# Designing a minibinder against a DUF1033 family protein

The target is a DUF1033 family protein, or possibly one domain of it: MYEVITIRTEYEGWWLFDDLWDYVTELNRFSTLEETEIYYNEQLNKLRKKFKNELVGKYNIHAFYNNCELIYCEDCDDDIQIFHSLIVFKDKQVITMEL

The starting binder has 92 residues: SAAPVKYVAGPILPRLMKEARKAGSPDAKAFLELLKEMMEVVKTENVTLEELREFLMKAAEEVLGPELRKKMKAKIEKMIKGGEEELALRAQ

A model of the two together, with the target as the first chain:
Amino acid sequence: MYEVITIRTEYEGWWLFDDLWDYVTELNRFSTLEETEIYYNEQLNKLRKKFKNELVGKYNIHAFYNNCELIYCEDCDDDIQIFHSLIVFKDKQVITMEL
Amino acid sequence: SAAPVKYVAGPILPRLMKEARKAGSPDAKAFLELLKEMMEVVKTENVTLEELREFLMKAAEEVLGPELRKKMKAKIEKMIKGGEEELALRAQ
């Protein structure tokens, strides 16, 4: 079973911190890789229209952000960039999408 | 080979601060204060990933009780490994 998620976090999604599932903003499940790839590419296009900036990191995970979407971290005494990252899992294991 | 630590300290330090605040014990609060000091250092000085690792491990060893120390050192090792991978990726 494939899961395509978008997470909204204070870090790029490829860090894969253990609480990432608490920050899921969109989730879809598919039984085949083909269905998953179609949806994944649709989501990439959607996120590219919504966000000005895009980074790609480990596992070919894409993280999107707008410079103005920040959250104040009182312990840091500074603002932290908010990222929206698209991640794909197969059977709860992160997988790399080549497209 | 010496990509700025700022690309990895931003995910690492706030995460550790959140964990320390969540634990809330006197030793965790002492650790949190050391993390705040390191955050200020990273903002103003060139710090290497190895220097960050050394600081974090020493801080955990010096101020945390045995159980929280073990958990934090494990988290620090994992995050530093992730940071090494991130910096290697950006160097390409």

The site combines an aromatic patch, formed by target Y11, W14, W15 and F17, with many acidic residues, including D18, D19, D75, D77 and D78. Binder helix 1 runs from the aromatics to target D75 and C76. Helix 2 meets the target's stretch from D75 to D78, and helix 4 reaches target W14, F17 and K58.

All structures and binding effects here are computed estimates that only experiments could confirm. Each mutant is compared with the parent sequence, meaning the best design so far.

1. Replacing K with I at position 43, in helix 2, reduces predicted binding. The lysine forms a salt bridge with target D78 and hydrogen bonds to the backbone of C76 and D77. An isoleucine side chain can do neither and finds no lasting contact, which probably explains the loss. The parent keeps K43.

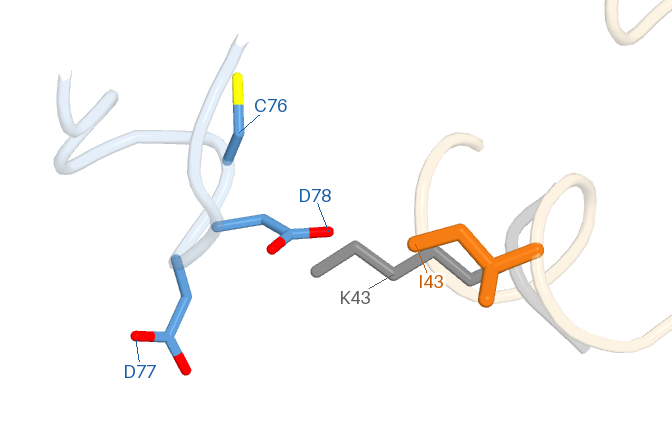
K to I at position 43, with the old side chain in gray, the new one in orange, and target C76, D77 and D78 in blue. Dashes in these pictures mark polar contacts in a single prediction; the description keeps to bonds found in a majority of the models.

2. This mutant pairs M to Q at position 79 with E to R at position 86, both in helix 4, and ranks far lower. In the parent, M79 rests against target F17, while E86 hydrogen bonds to target W14. The mutant cannot be placed reliably on the target. Either replacement could be responsible, and neither is kept.

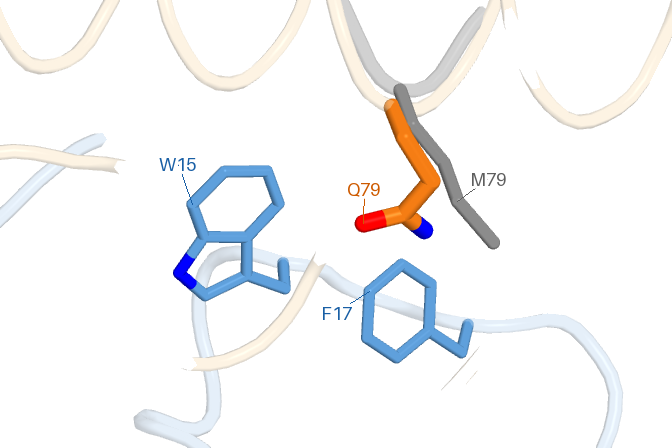
M to Q at position 79, laid onto the parent's pose beside target W15 and F17.

3. With L to K at position 34, in helix 2, predicted binding is improved. Neither side chain makes steady contact with the target, and binder V8 loses its contact with target W15 while binder K43 loses its salt bridge. The contacts do not explain the gain, although extra positive charge may suit so acidic a target. This mutant becomes the parent sequence.

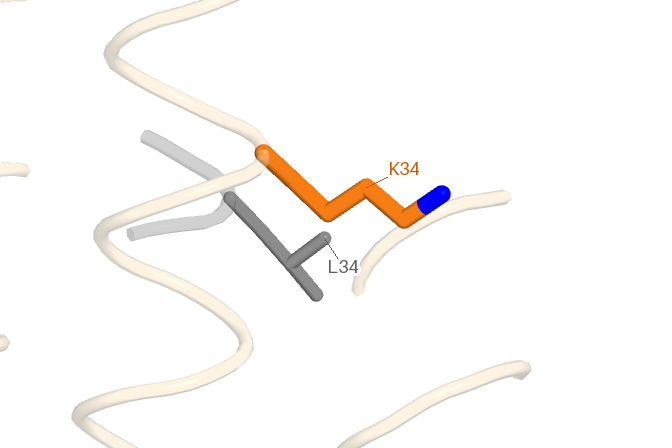
L to K at position 34, with no target residue close enough to be drawn.

4. Changing P to W at position 14, in helix 1, greatly reduces predicted binding. Proline sits against target C76 and I80. Tryptophan keeps I80 and reaches target E10, Y11 and C73, but both it and binder M17 lose touch with C76. The rigid ring may shift how the helix sits, so touching more residues need not help. P14 stays.

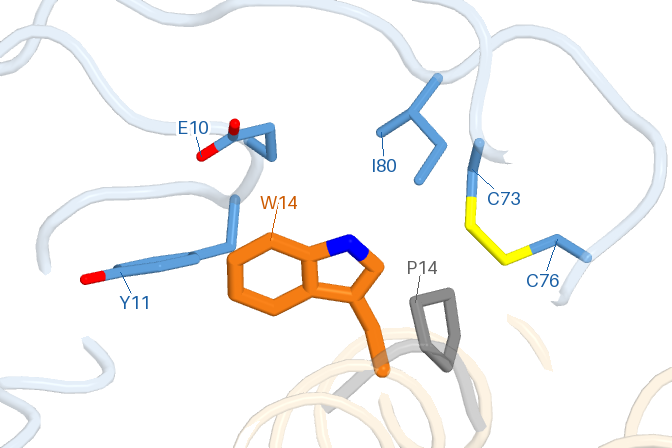
P to W at position 14, among target E10, Y11, C73, C76 and I80.

5. The replacement L to M at position 89, in helix 4, leaves predicted binding essentially unchanged. Leucine lies against target K58, whereas methionine lies against neighboring G57. One nonpolar contact seems to stand in for another, and the parent keeps L89.

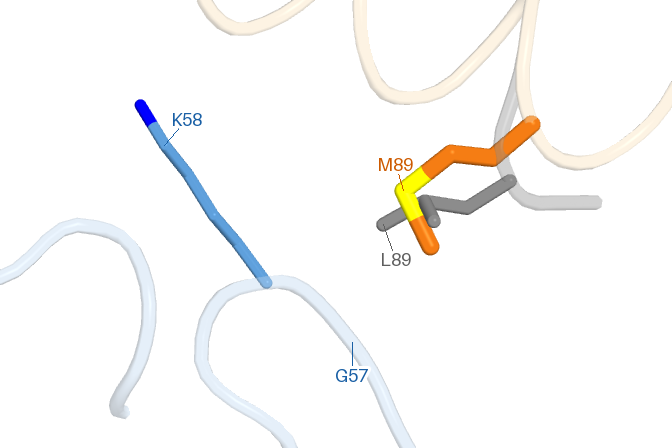
L to M at position 89, beside target G57 and K58.

6. Two helix 1 replacements, K to M at position 18 and R to V at position 21, give a mutant that ranks far lower. Binder K18 only grazes target D19 and Y23, but R21 forms a salt bridge with target D75. No dependable pose emerges for the mutant. Removing two positive charges beside an acidic surface is a plausible cause, though their effects cannot be separated. Both replacements are dropped.

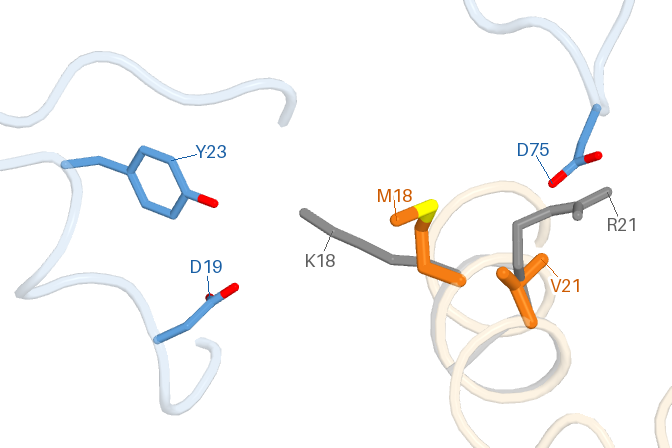
K to M at position 18 and R to V at position 21, laid onto the parent's pose with target D19, Y23 and D75.

7. After R to G at position 15, in helix 1, predicted binding is sharply reduced. Arginine lies along target F17 and forms salt bridges with D18 and D19. With glycine, the binder's placement becomes uncertain. Glycine removes the whole side chain and tends to loosen helices, and either effect could matter. The parent is retained.

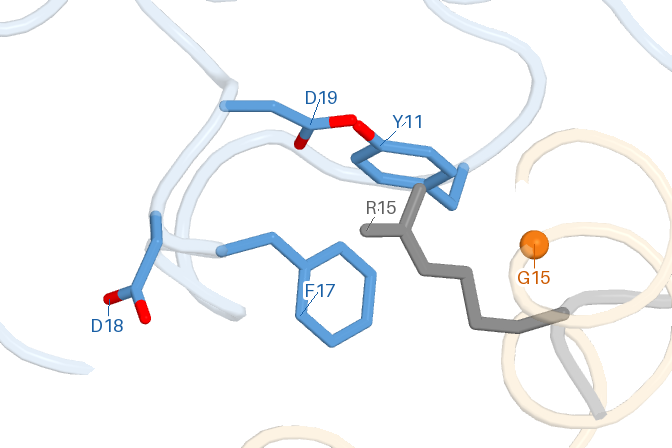
R to G at position 15, near target Y11, F17, D18 and D19.

8. The mutant with P to G at position 11, in helix 1, ranks far lower. Proline nestles among target Y11, W15 and F17, while glycine only brushes the last two. Binder P14 also loses target I80, although V8 regains target W15. The aromatic patch appears to need some nonpolar side chain here, and glycine is not kept.

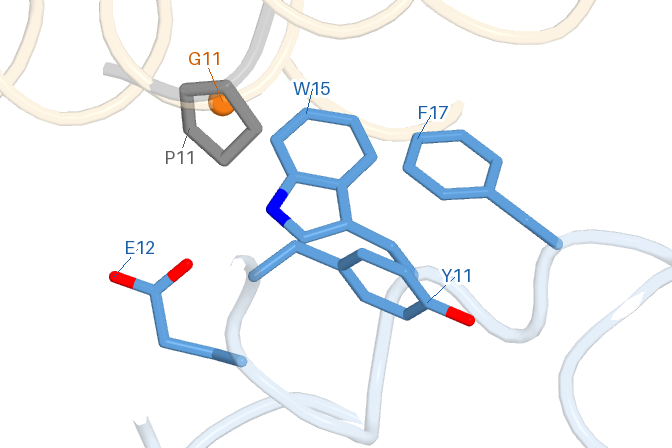
P to G at position 11, with target Y11, E12, W15 and F17.

9. At the same spot, P to V at position 11 improves predicted binding. Valine touches the same target aromatics as proline, and binder Y7 gains hydrogen bonds to target E12 and W15. Binder I12 loses target W15 and R15 loses its bridge to target D18, but E40 no longer sits near the like charge of target D77. Valine may preserve the nonpolar fit while letting the helix settle differently. V11 joins the parent sequence.

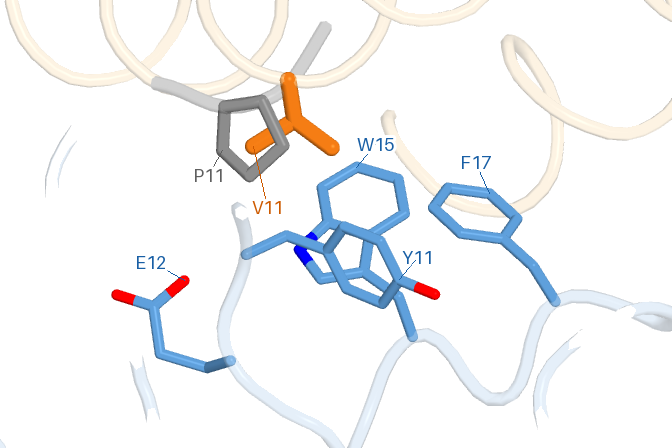
P to V at position 11, with target Y11, E12, W15 and F17.

10. Combining V to A at position 11 with R to F at position 15 leaves predicted binding about the same. Alanine still touches target W15 and F17. Phenylalanine meets target F17 and D19 without arginine's salt bridge, and neither new residue reaches target Y11. Both replacements may be tolerated, or one may offset the other. Neither is carried forward.

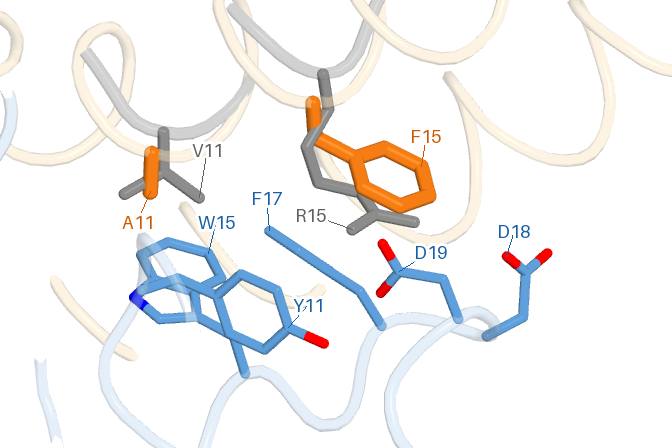
V to A at position 11 and R to F at position 15, with target Y11, W15, F17, D18 and D19.

11. A mutant carrying R to K at position 21 ranks about level with the parent. Lysine preserves the salt bridge to target D75, suggesting that either positive side chain serves. Added contacts, from binder I12 to target W15 and binder K43 to the target D77 backbone, bring no clear benefit. R21 remains.

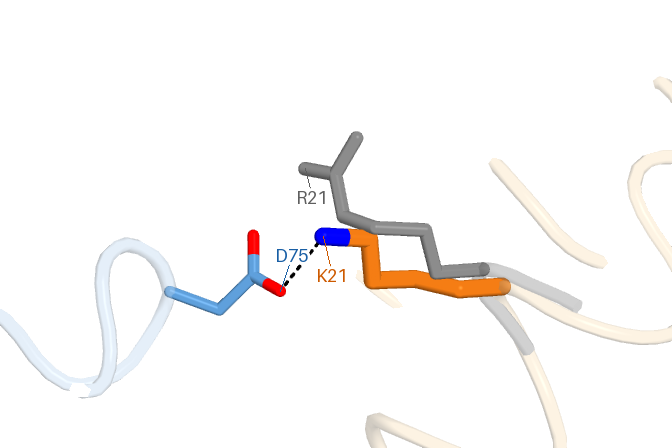
R to K at position 21, beside target D75.

12. With Y to S at position 7 in helix 1 and E to K at position 85 in helix 4, predicted binding is reduced. Serine loses the tyrosine's packing and hydrogen bonds with target E12 and W15. At position 85, a salt bridge with target K58 gives way to two neighboring positive charges. Both changes look unfavorable, but neither is tested alone, and the parent stands.

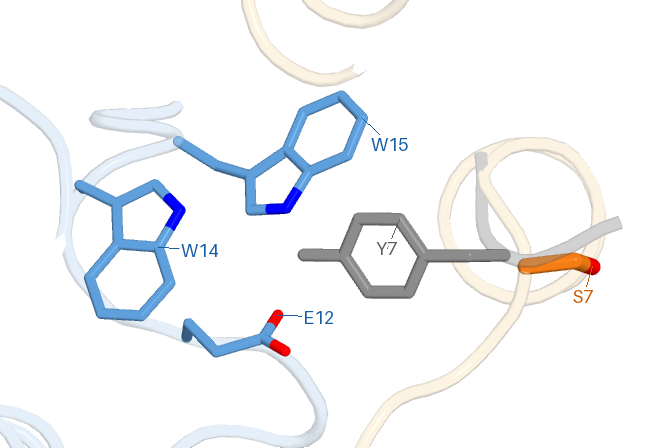
Y to S at position 7, near target E12, W14 and W15.

13. This mutant combines R to Q at position 15 with L to I at position 89, and it ranks higher. Glutamine stays against target Y11 and F17 but gives up the salt bridge to D19, which binder K18 now makes. Isoleucine touches target K58 as leucine does. Binder K43 gains a hydrogen bond to the target D77 backbone, while V11 loses target Y11. The handover of D19 may help, but neither replacement can be credited alone. Both enter the parent sequence.

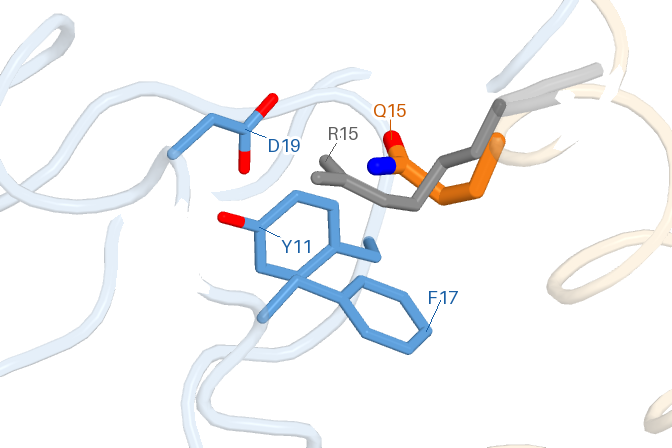
R to Q at position 15, with target Y11, F17 and D19.

14. Changing P to R at position 14 leaves predicted binding roughly unchanged. Arginine keeps target C76 and I80, adds C73, and forms a salt bridge and a backbone hydrogen bond with target E10. Losses elsewhere, including binder Y7's hold on target W15, may cancel these gains. Unlike tryptophan, this large side chain is flexible, which could explain why it is tolerated. The parent keeps proline.

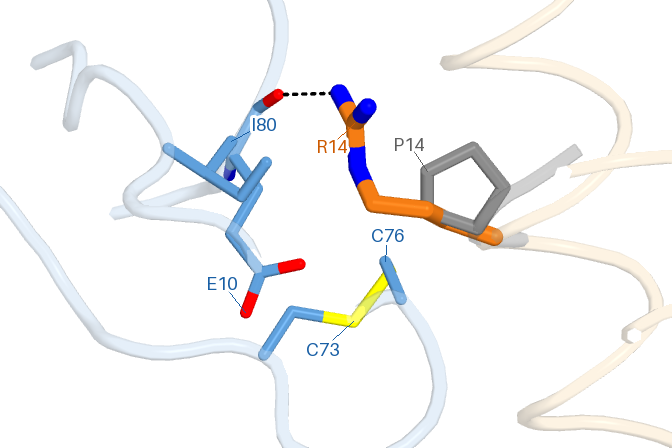
P to R at position 14, among target E10, C73, C76 and I80.

15. In helix 2, K to R at position 36 makes no clear difference to predicted binding. Both side chains lie against target D75 and form a salt bridge with it, so they appear interchangeable. K36 stays.

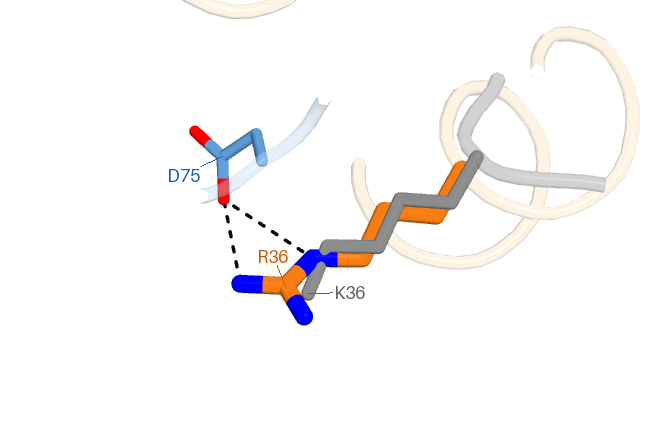
K to R at position 36, beside target D75.

16. When M changes to E at position 79, predicted binding is greatly reduced. Methionine covers part of target F17, and the glutamate mutant has no trustworthy pose. A charged group is probably costly against this nonpolar ring. That reading also fits mutant 2, which includes a polar glutamine here. M79 is retained.

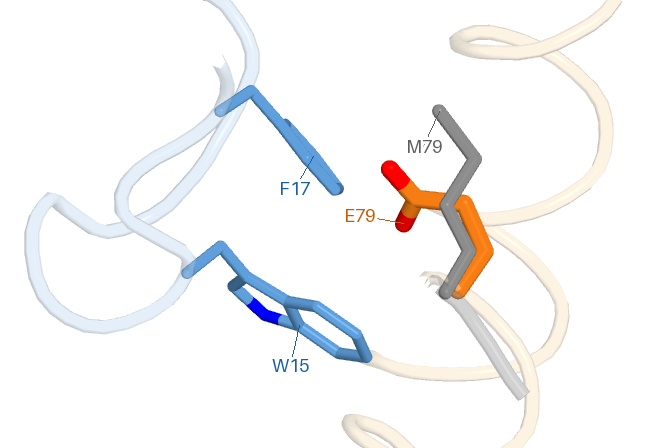
M to E at position 79, laid onto the parent's pose beside target W15 and F17.

17. The mutant with K to S at position 75, in helix 4, ranks about the same as the parent. Serine gives up the salt bridge to target D18, and binder Q15 loses target Y11. The bridge seems dispensable, perhaps because binder K78 also pairs with D18 in the parent. The replacement is not kept.

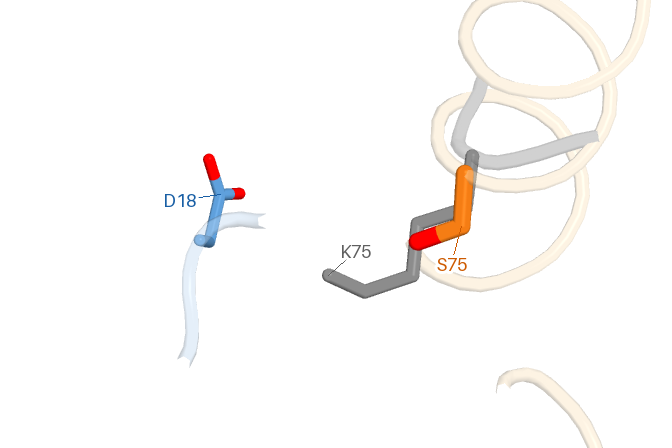
K to S at position 75, near target D18.

The best design is mutant 13: SAAPVKYVAGVILPQLMKEARKAGSPDAKAFLEKLKEMMEVVKTENVTLEELREFLMKAAEEVLGPELRKKMKAKIEKMIKGGEEELAIRAQ

It ranks far higher than the start, and its interface is predicted with confidence. It carries P to V at position 11, R to Q at position 15, L to K at position 34 and L to I at position 89.

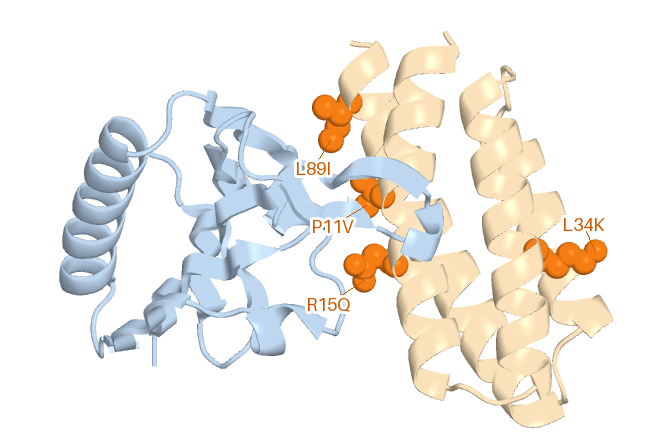
The final complex, with the target in pale blue, the binder in pale orange, and side chains that differ from the start as orange spheres.

The predictions favor a binder that covers the target's aromatic patch with nonpolar side chains: valine at position 11 against W15 and F17, and methionine at position 79 against F17. Position 15 appears to need a side chain that reaches target F17, but it need not be charged. Binder Y7 and E86 add hydrogen bonds to the target's tryptophans, though neither is tested alone. At position 14, proline and arginine both serve, and both preserve contact with target C76.

Around that patch, the predictions favor complementary charge. Lysine suits position 43, beside the backbone of target C76 and D77, and either lysine or arginine suits positions 21 and 36, facing target D75. In the best design, binder K18 pairs with target E10 and D19, and binder E85 with target K58. Lysine is also favored at position 34, without any steady contact.

The predictions argue against glycine at binder positions 11 and 15, tryptophan at 14, isoleucine at 43 and glutamate at 79. They also disfavor removing the positive charges at 18 and 21 together, or shrinking Y7 while reversing the charge at 85.